User: Which surface of bacterial elongation factor G does this nanobody cover?

Target: MIVLKQRWPINANPLLLEPIYNIEVTVPEHNLGDVMGDISGRRGQIMGMESDGNFQIIKAQVPQMDIYRYSTVVPSLTGGCGIHSEEFSHYEEM

Starting nanobody: QVQLQESGGGLVQAGGSLRLSCAASGSSIDGLVAGWYRQAPGKQREFVAISYFEILVAAGSVKGRFTISRDNAKNTVYLQMNSLEPEDTAVYYCNVYKDGDKYWGQGTQVTVSA

In silico complex, binder last:
Amino acid sequence: MIVLKQRWPINANPLLLEPIYNIEVTVPEHNLGDVMGDISGRRGQIMGMESDGNFQIIKAQVPQMDIYRYSTVVPSLTGGCGIHSEEFSHYEEM
Amino acid sequence: QVQLQESGGGLVQAGGSLRLSCAASGSSIDGLVAGWYRQAPGKQREFVAISYFEILVAAGSVKGRFTISRDNAKNTVYLQMNSLEPEDTAVYYCNVYKDGDKYWGQGTQVTVSA
């Protein structure tokens, strides 16, 4: 979903905004590089990481349009061992 | 197009230290995911360490002994390896991810003698 806002001066172009989602991706440590590389290549911003036993939890912000394919990519990159969750965060200028 | 060249490998006795370097060219590594992997003969390539801005993660098997770092001004990624063990013997590869593509160096041999 893209949100348009009109700004002054009155003849300026409207701002295009896009929804940004918070995601958490839990992966085995050996898949970490491929998953982090994929997130950054999707215009994602990795916000932090936590260890949970033999897994790494990646916390990132990704535009909604790029998350749409993530349910296929995470299992592919992790051999079916990765999981993820997502929730809306904020709108950001495109 | 990113090109990577590793250096700093060699023969070292157990308990010793080495510092590997990975010089990048063709693109800045600032803001890129960069990491180190290793492959012993007859084994699969395995994760050693990864860096992304302030985030640094080492594999459990080398945690506390190996430290990844980078110098963006020199466009170089480093792996400081301390308290080396014979089990650390492998070819060490660096990589970076750029625009969804993965780039590898040629590797540098590390051999740890008992």

Model: It covers a helical stretch beginning at target Glu29, and the neighbouring strand around target Ile46 to Met49. All structures and binding outcomes here are computed, not measured. Numbering runs sequentially along each chain, without an antibody scheme. Every replacement is made in the baseline, meaning the best nanobody so far.

User: Binder Tyr52 touches target Met36 and Ile46, Val57 touches target Leu32, and Tyr97 lies on target Gly33, Asp34 and Gly37, hydrogen bonding to Asp34. What is the effect of Y52T, V57N and Y97N together?

Model: Strongly negative, in the prediction. No reliable pose emerges. Lost packing is a plausible cause, but no single replacement can be blamed.

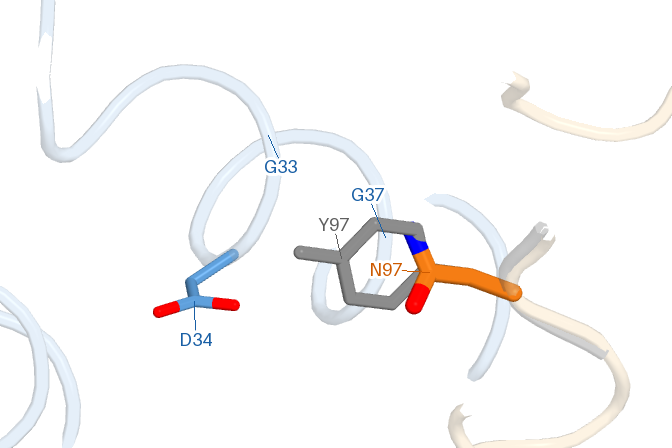
Y97N overlaid on the baseline pose by target Gly33, Asp34 and Gly37, with the old side chain gray, the new orange and target residues blue. These views use one predicted model apiece and draw its polar contacts as dashes; the discussion ignores those that don't recur across predictions.

User: Binder Gly100, in CDR3, has no stable target contact. Which binds more tightly, G100N or the baseline?

Model: The baseline is predicted to, by far. The variant cannot be placed with confidence, and the contacts don't explain why.

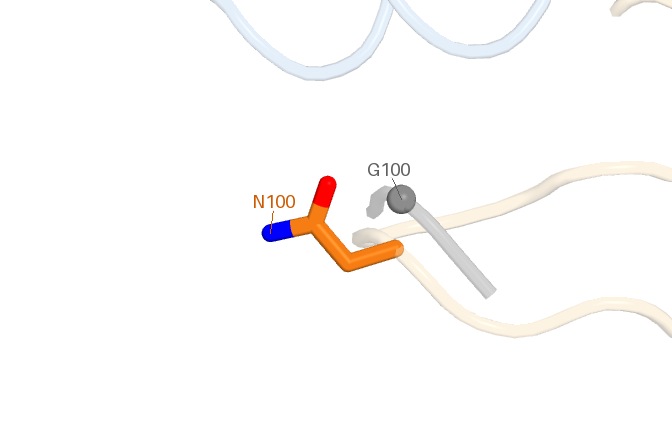
G100N overlaid on the baseline pose, with no target residue close enough to draw.

User: Binder Val33, in CDR1, rests on target Met36 and Gly37. Will combining V33L, Y97M and G100N make binding worse?

Model: Yes, much worse as modelled, with no dependable pose. G100N is already damaging alone, so this says little about the other two.

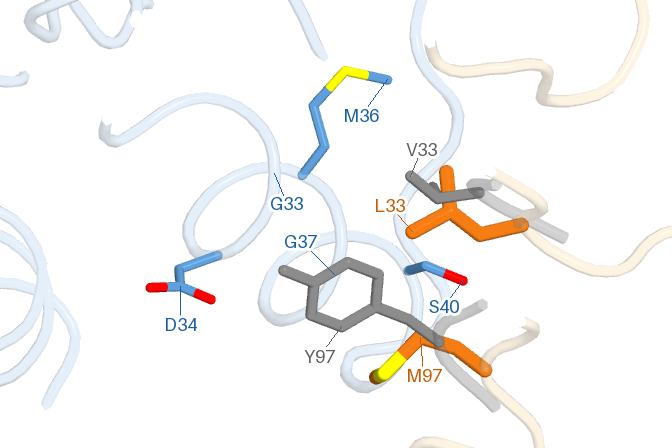
Y97M and V33L near target Gly33, Asp34, Met36 and Gly37.

User: What does Y52F do to the CDR2 ring that touches target Met36 and Ile46?

Model: Its predicted effect is neutral. Phe52 keeps those contacts and adds target Ser40, suggesting that the hydroxyl is dispensable. The baseline keeps tyrosine.

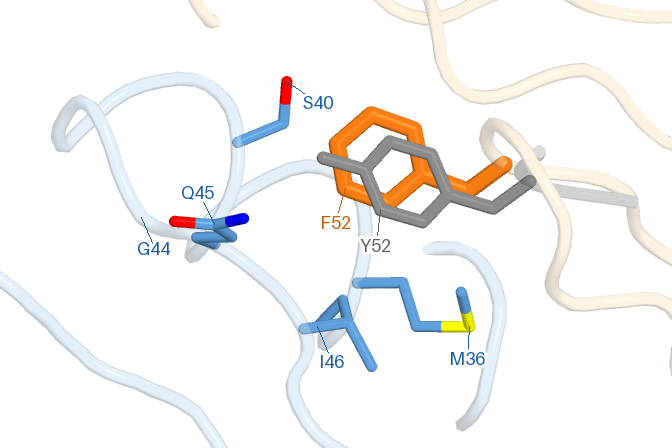
Y52F beside target Met36, Ser40 and Ile46.

User: Binder Ala59 only grazes target Glu29. How does a design with A59K, Y97S and G100S compare with the baseline?

Model: The baseline is expected to bind far more tightly. The variant has no reliable pose. Losing the Tyr97 ring from the target helix may contribute, though the three effects are entangled.

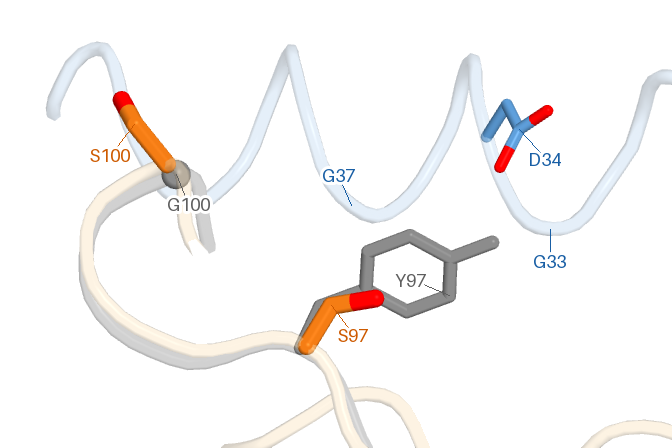
Y97S and G100S overlaid on the baseline pose near target Gly33, Asp34 and Gly37.

User: Binder Asp30, in CDR1, makes no lasting target contact. Is D30E going to bind worse?

Model: No, about equally in the prediction. Glu30 has the same charge and no lasting contact either, so the extra length probably goes unnoticed. The baseline stands.

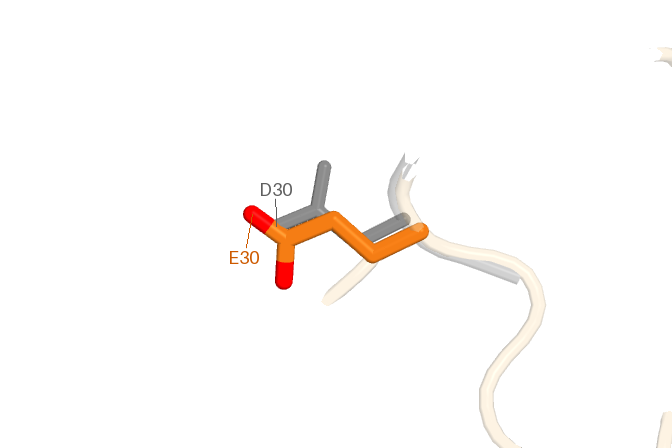
D30E, with no target residue close enough to draw.

User: Binder Val57, in CDR2, leans on target Leu32. What is the effect of V57H?

Model: Positive, by prediction. His57 still touches Leu32, reaches target Met49 and Gln56, and hydrogen bonds to target Glu29, although binder Ile50 loses contact with Leu32. Histidine offers both a flat packing face and a polar nitrogen, which likely suits a spot where hydrophobic residues adjoin an acid. This design becomes the baseline.

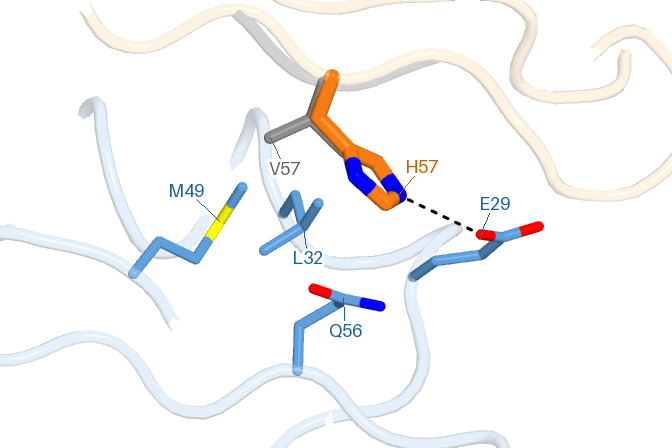
V57H among target Glu29, Leu32, Met49 and Gln56.

User: Binder Ile50, also in CDR2, sits against target Met36. Which binds more tightly, I50L or the baseline?

Model: Neither; they look equivalent as modelled. Leu50 touches target Leu32 as well as Met36, while binder Ile55 loses target Met49. The gain and loss may cancel, and Ile50 stays.

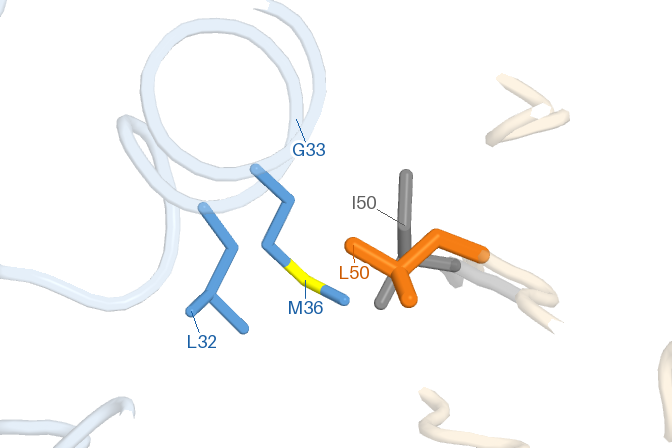
I50L beside target Leu32, Gly33 and Met36.

User: Binder Lys102 forms a salt bridge with target Asp34. Will K102E bind worse when joined by I50L and by A59V, at the position grazing target Glu29?

Model: Yes, far worse in the prediction, with no trustworthy pose. I50L is tolerated alone, and putting an acid opposite Asp34 makes K102E the natural suspect, but A59V cannot be excluded.

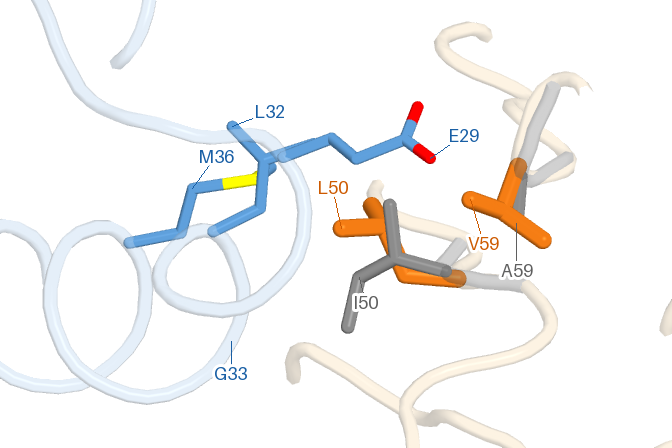
I50L and A59V overlaid on the baseline pose near target Glu29, Leu32, Gly33 and Met36.

User: Binder Val33 touches target Met36 and Gly37, Ile55 covers target Gly48 and Met49, and Gly100 now brushes target Gly41. What do V33H, I55M and G100T do?

Model: The computed effect is strongly negative, and the pose is uncertain. Histidine might crowd the helix, but the other replacements could equally be responsible.

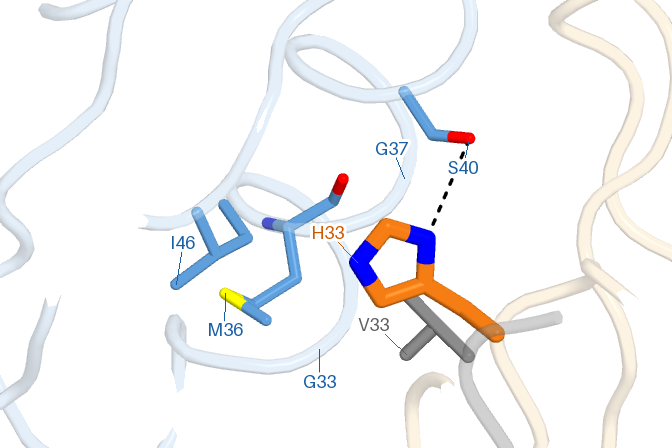
V33H near target Gly33, Met36, Gly37 and Ser40.

User: Y97G alone removes the side chain that lies on target Gly33 and Gly37 and bonds to Asp34. How does it compare with the baseline?

Model: The baseline is predicted to bind much more tightly, and the variant finds no convincing pose. Glycines leave a helix surface open for a ring to lie flat, so this probably removes an anchor.

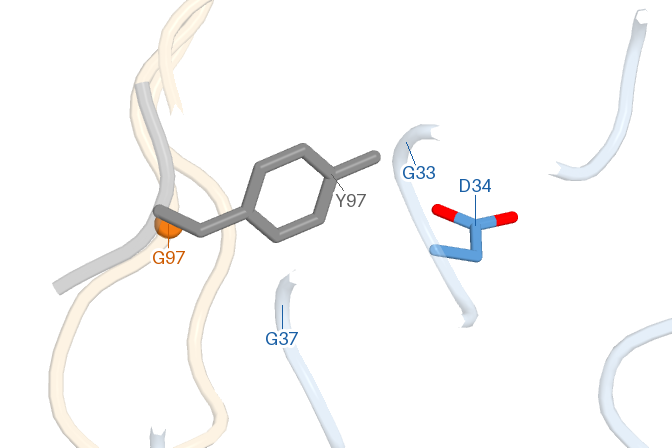
Y97G opposite target Gly33, Asp34 and Gly37.

User: Y97N alone puts a small polar side chain at that same spot. Will it bind worse?

Model: Yes, it is predicted to be worse. Asn97 touches only target Gly37, and the hydrogen bonds to Asp34 disappear. Binder Ile50 gains target Leu32 and Ile55 gains target Met36, without making up the difference. Asparagine seems too short to do tyrosine's job.

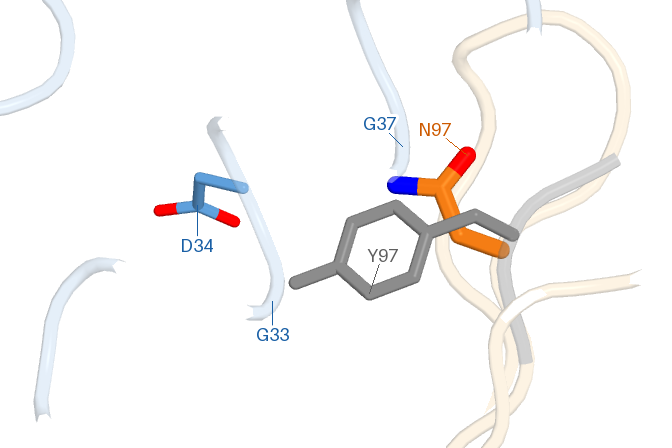
Y97N opposite target Gly33, Asp34 and Gly37.

User: What is the effect of V33P, I55D and Y97K, which replace two residues lying on the target helix and one on the strand at Gly48 and Met49?

Model: Strongly negative as computed, with no credible pose. Losing the ring, putting charge on a hydrophobic patch and constraining CDR1 with proline could each contribute.

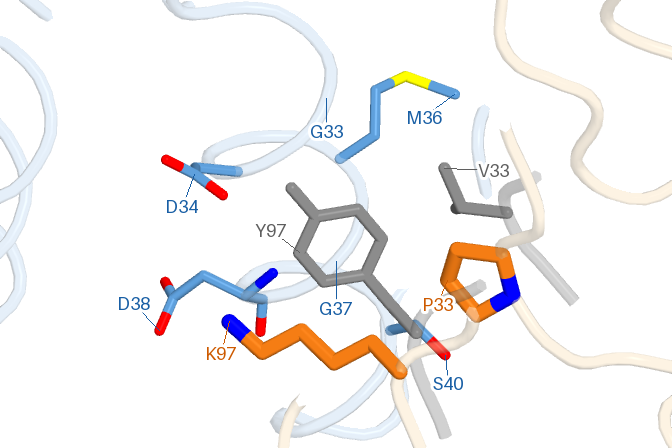
Y97K and V33P near target Gly33, Asp34, Met36 and Gly37.

User: Binder His57 bonds to target Glu29, while Tyr97 and Lys102 engage target Asp34. Which binds more tightly, the baseline or a design with H57V, Y97W and K102R?

Model: The baseline, by a wide predicted margin. Val57 touches target Leu32 and Met49 but loses Glu29 and Gln56. Trp97 covers the same helix residues and still bonds to Asp34, though no longer to its backbone, and Arg102 keeps the salt bridge. Undoing V57H probably costs something, but the contacts don't fully explain so large a drop.

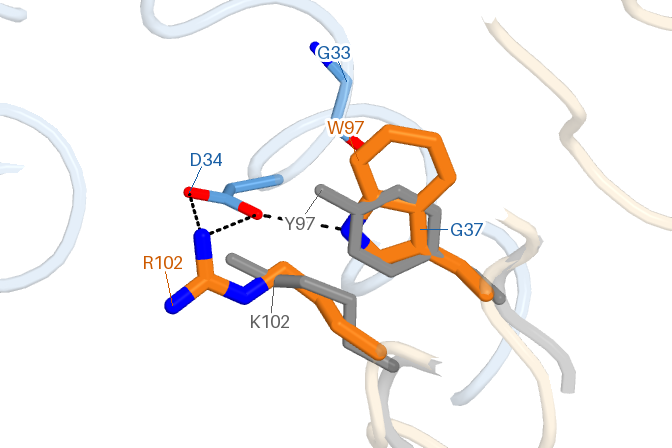
Y97W and K102R near target Gly33, Asp34 and Gly37.

User: Binder Tyr52 touches target Met36 and Ile46, Glu54 has no steady partner, and Gly100 skims target Gly41. Will Y52D, E54I and G100Y together bind worse?

Model: No, better, according to the prediction. Tyr100 lies against target Asp38, Gly41 and Arg42, hydrogen bonding to the backbone of the last two. Asp52 keeps the old contacts, and Ile54 lightly touches target Ile46 and Met47. Binder Ile50 gains target Leu32 and Ile55 gains Met36, while His57 loses Gln56. Tyr100's wider hold on the helix is an appealing explanation, but it is not isolated. All three enter the baseline.

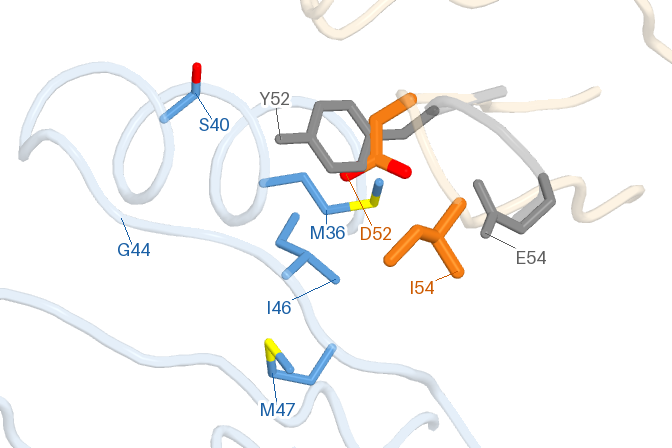
Y52D and E54I near target Met36, Ser40, Ile46 and Met47.

User: Binder Lys98, in CDR3, has no persistent target contact. What does K98R do?

Model: It is neutral in the prediction. Arg98 keeps the charge and also finds no partner, which likely explains the tie. The baseline is unchanged.

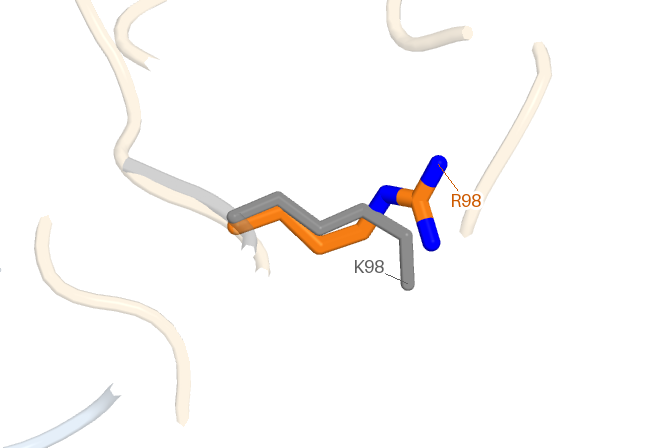
K98R, with no target residue close enough to draw.

User: Binder Gly31 grazes target Ser40, Ile55 spans target Met36, Ile46, Gly48 and Met49, and Tyr100 holds the helix end. How does a design with G31D, I55P and Y100R compare with the baseline?

Model: The baseline is expected to bind far more tightly. Asp31 still just grazes Ser40, and Pro55 retains only Ile46. Arg100 forms a salt bridge with target Asp38, but loses the backbone bonds and sits near the like charge of target Arg42. Binder Phe47 also loses target His30, and Asp52 loses Met36. Reduced packing and repulsion may together outweigh the new bridge.

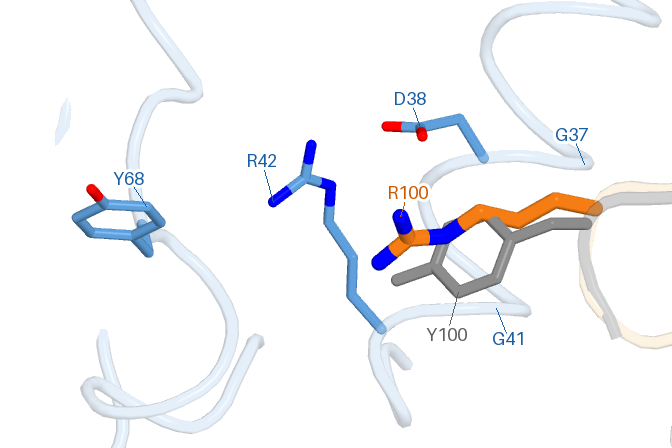
Y100R near target Asp38, Gly41 and Arg42.

User: Binder Phe53 and Asp101 have no steady target contacts, and Ala58 just brushes target Glu29. Will F53R, A58V and D101S bind worse?

Model: No, they are predicted to bind better. Arg53 lightly touches target Gln45 and Ile46, Val58 still brushes Glu29, and Ser101 has no partner. Binder Ile54 now settles on target Met47. These small shifts leave the cause unclear, though a more positive binder might suit the acidic helix. All three carry forward.

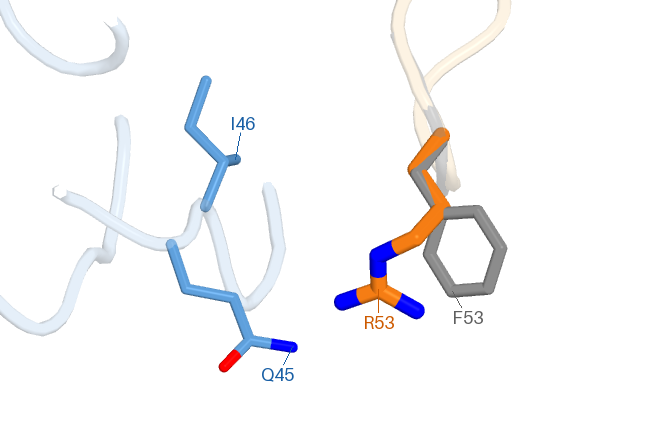
F53R beside target Gln45 and Ile46.

User: Binder Val33 still rests on target Met36 and Gly37. What is the effect of V33L alone?

Model: Strongly negative, as modelled. Leu33 keeps Met36 but loses Gly37. Binder Ile50 loses target Gly33, Asp52 loses Met36, and Phe47 trades target His30 for Leu32, while Tyr97 gains a backbone bond to Gly33. The longer side chain seems to disturb a close fit across the helix, so Val33 stays.

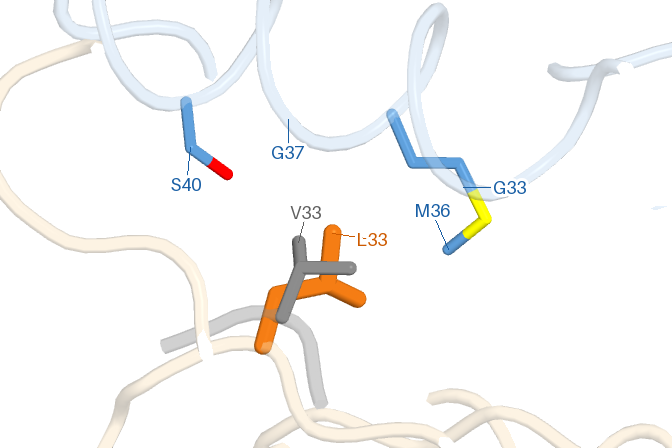
V33L near target Gly33, Met36, Gly37 and Ser40.

User: Which design is best overall, and what does this target want from a binder?

Model: The best carries Y52D, F53R, E54I, V57H, A58V, G100Y and D101S. It has a confidently modelled interface and is predicted to bind far better than the start.

Final nanobody: QVQLQESGGGLVQAGGSLRLSCAASGSSIDGLVAGWYRQAPGKQREFVAISDRIILHVAGSVKGRFTISRDNAKNTVYLQMNSLEPEDTAVYYCNVYKDYSKYWGQGTQVTVSA

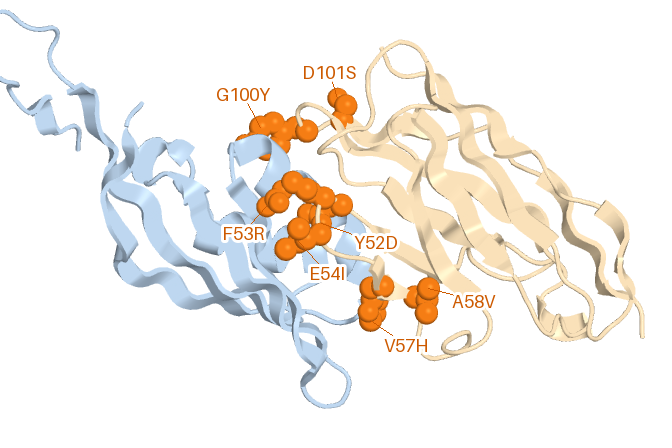
The whole final complex, with the target pale blue, the binder pale orange and side chains that differ from the start as orange spheres.

Model: The predictions favor a close fit over the target's glycine-rich helix. Binder position 33 prefers compact valine against target Met36 and Gly37. Position 97 prefers tyrosine, covering target Gly33 and Gly37 and hydrogen bonding to Asp34, which also pairs with binder Lys102. Tyrosine at 100 extends that cover to target Arg42, though its benefit is seen only alongside other replacements.

Toward the strand, the predictions favor hydrophobic side chains: isoleucine or leucine at binder 50, and isoleucines at 54 and 55 over target Met47 to Met49. Histidine at 57 joins packing on target Leu32 and Met49 with a bond to Glu29, which binder Phe47 and the Gly60 backbone also contact. Position 52 appears not to need its tyrosine.

The clearest things to avoid are leucine at binder 33, small side chains at 97 and asparagine at 100. On weaker evidence from combined replacements, the predictions also disfavor an acid facing target Asp34, a positive charge beside target Arg42, and proline or aspartate at binder 55.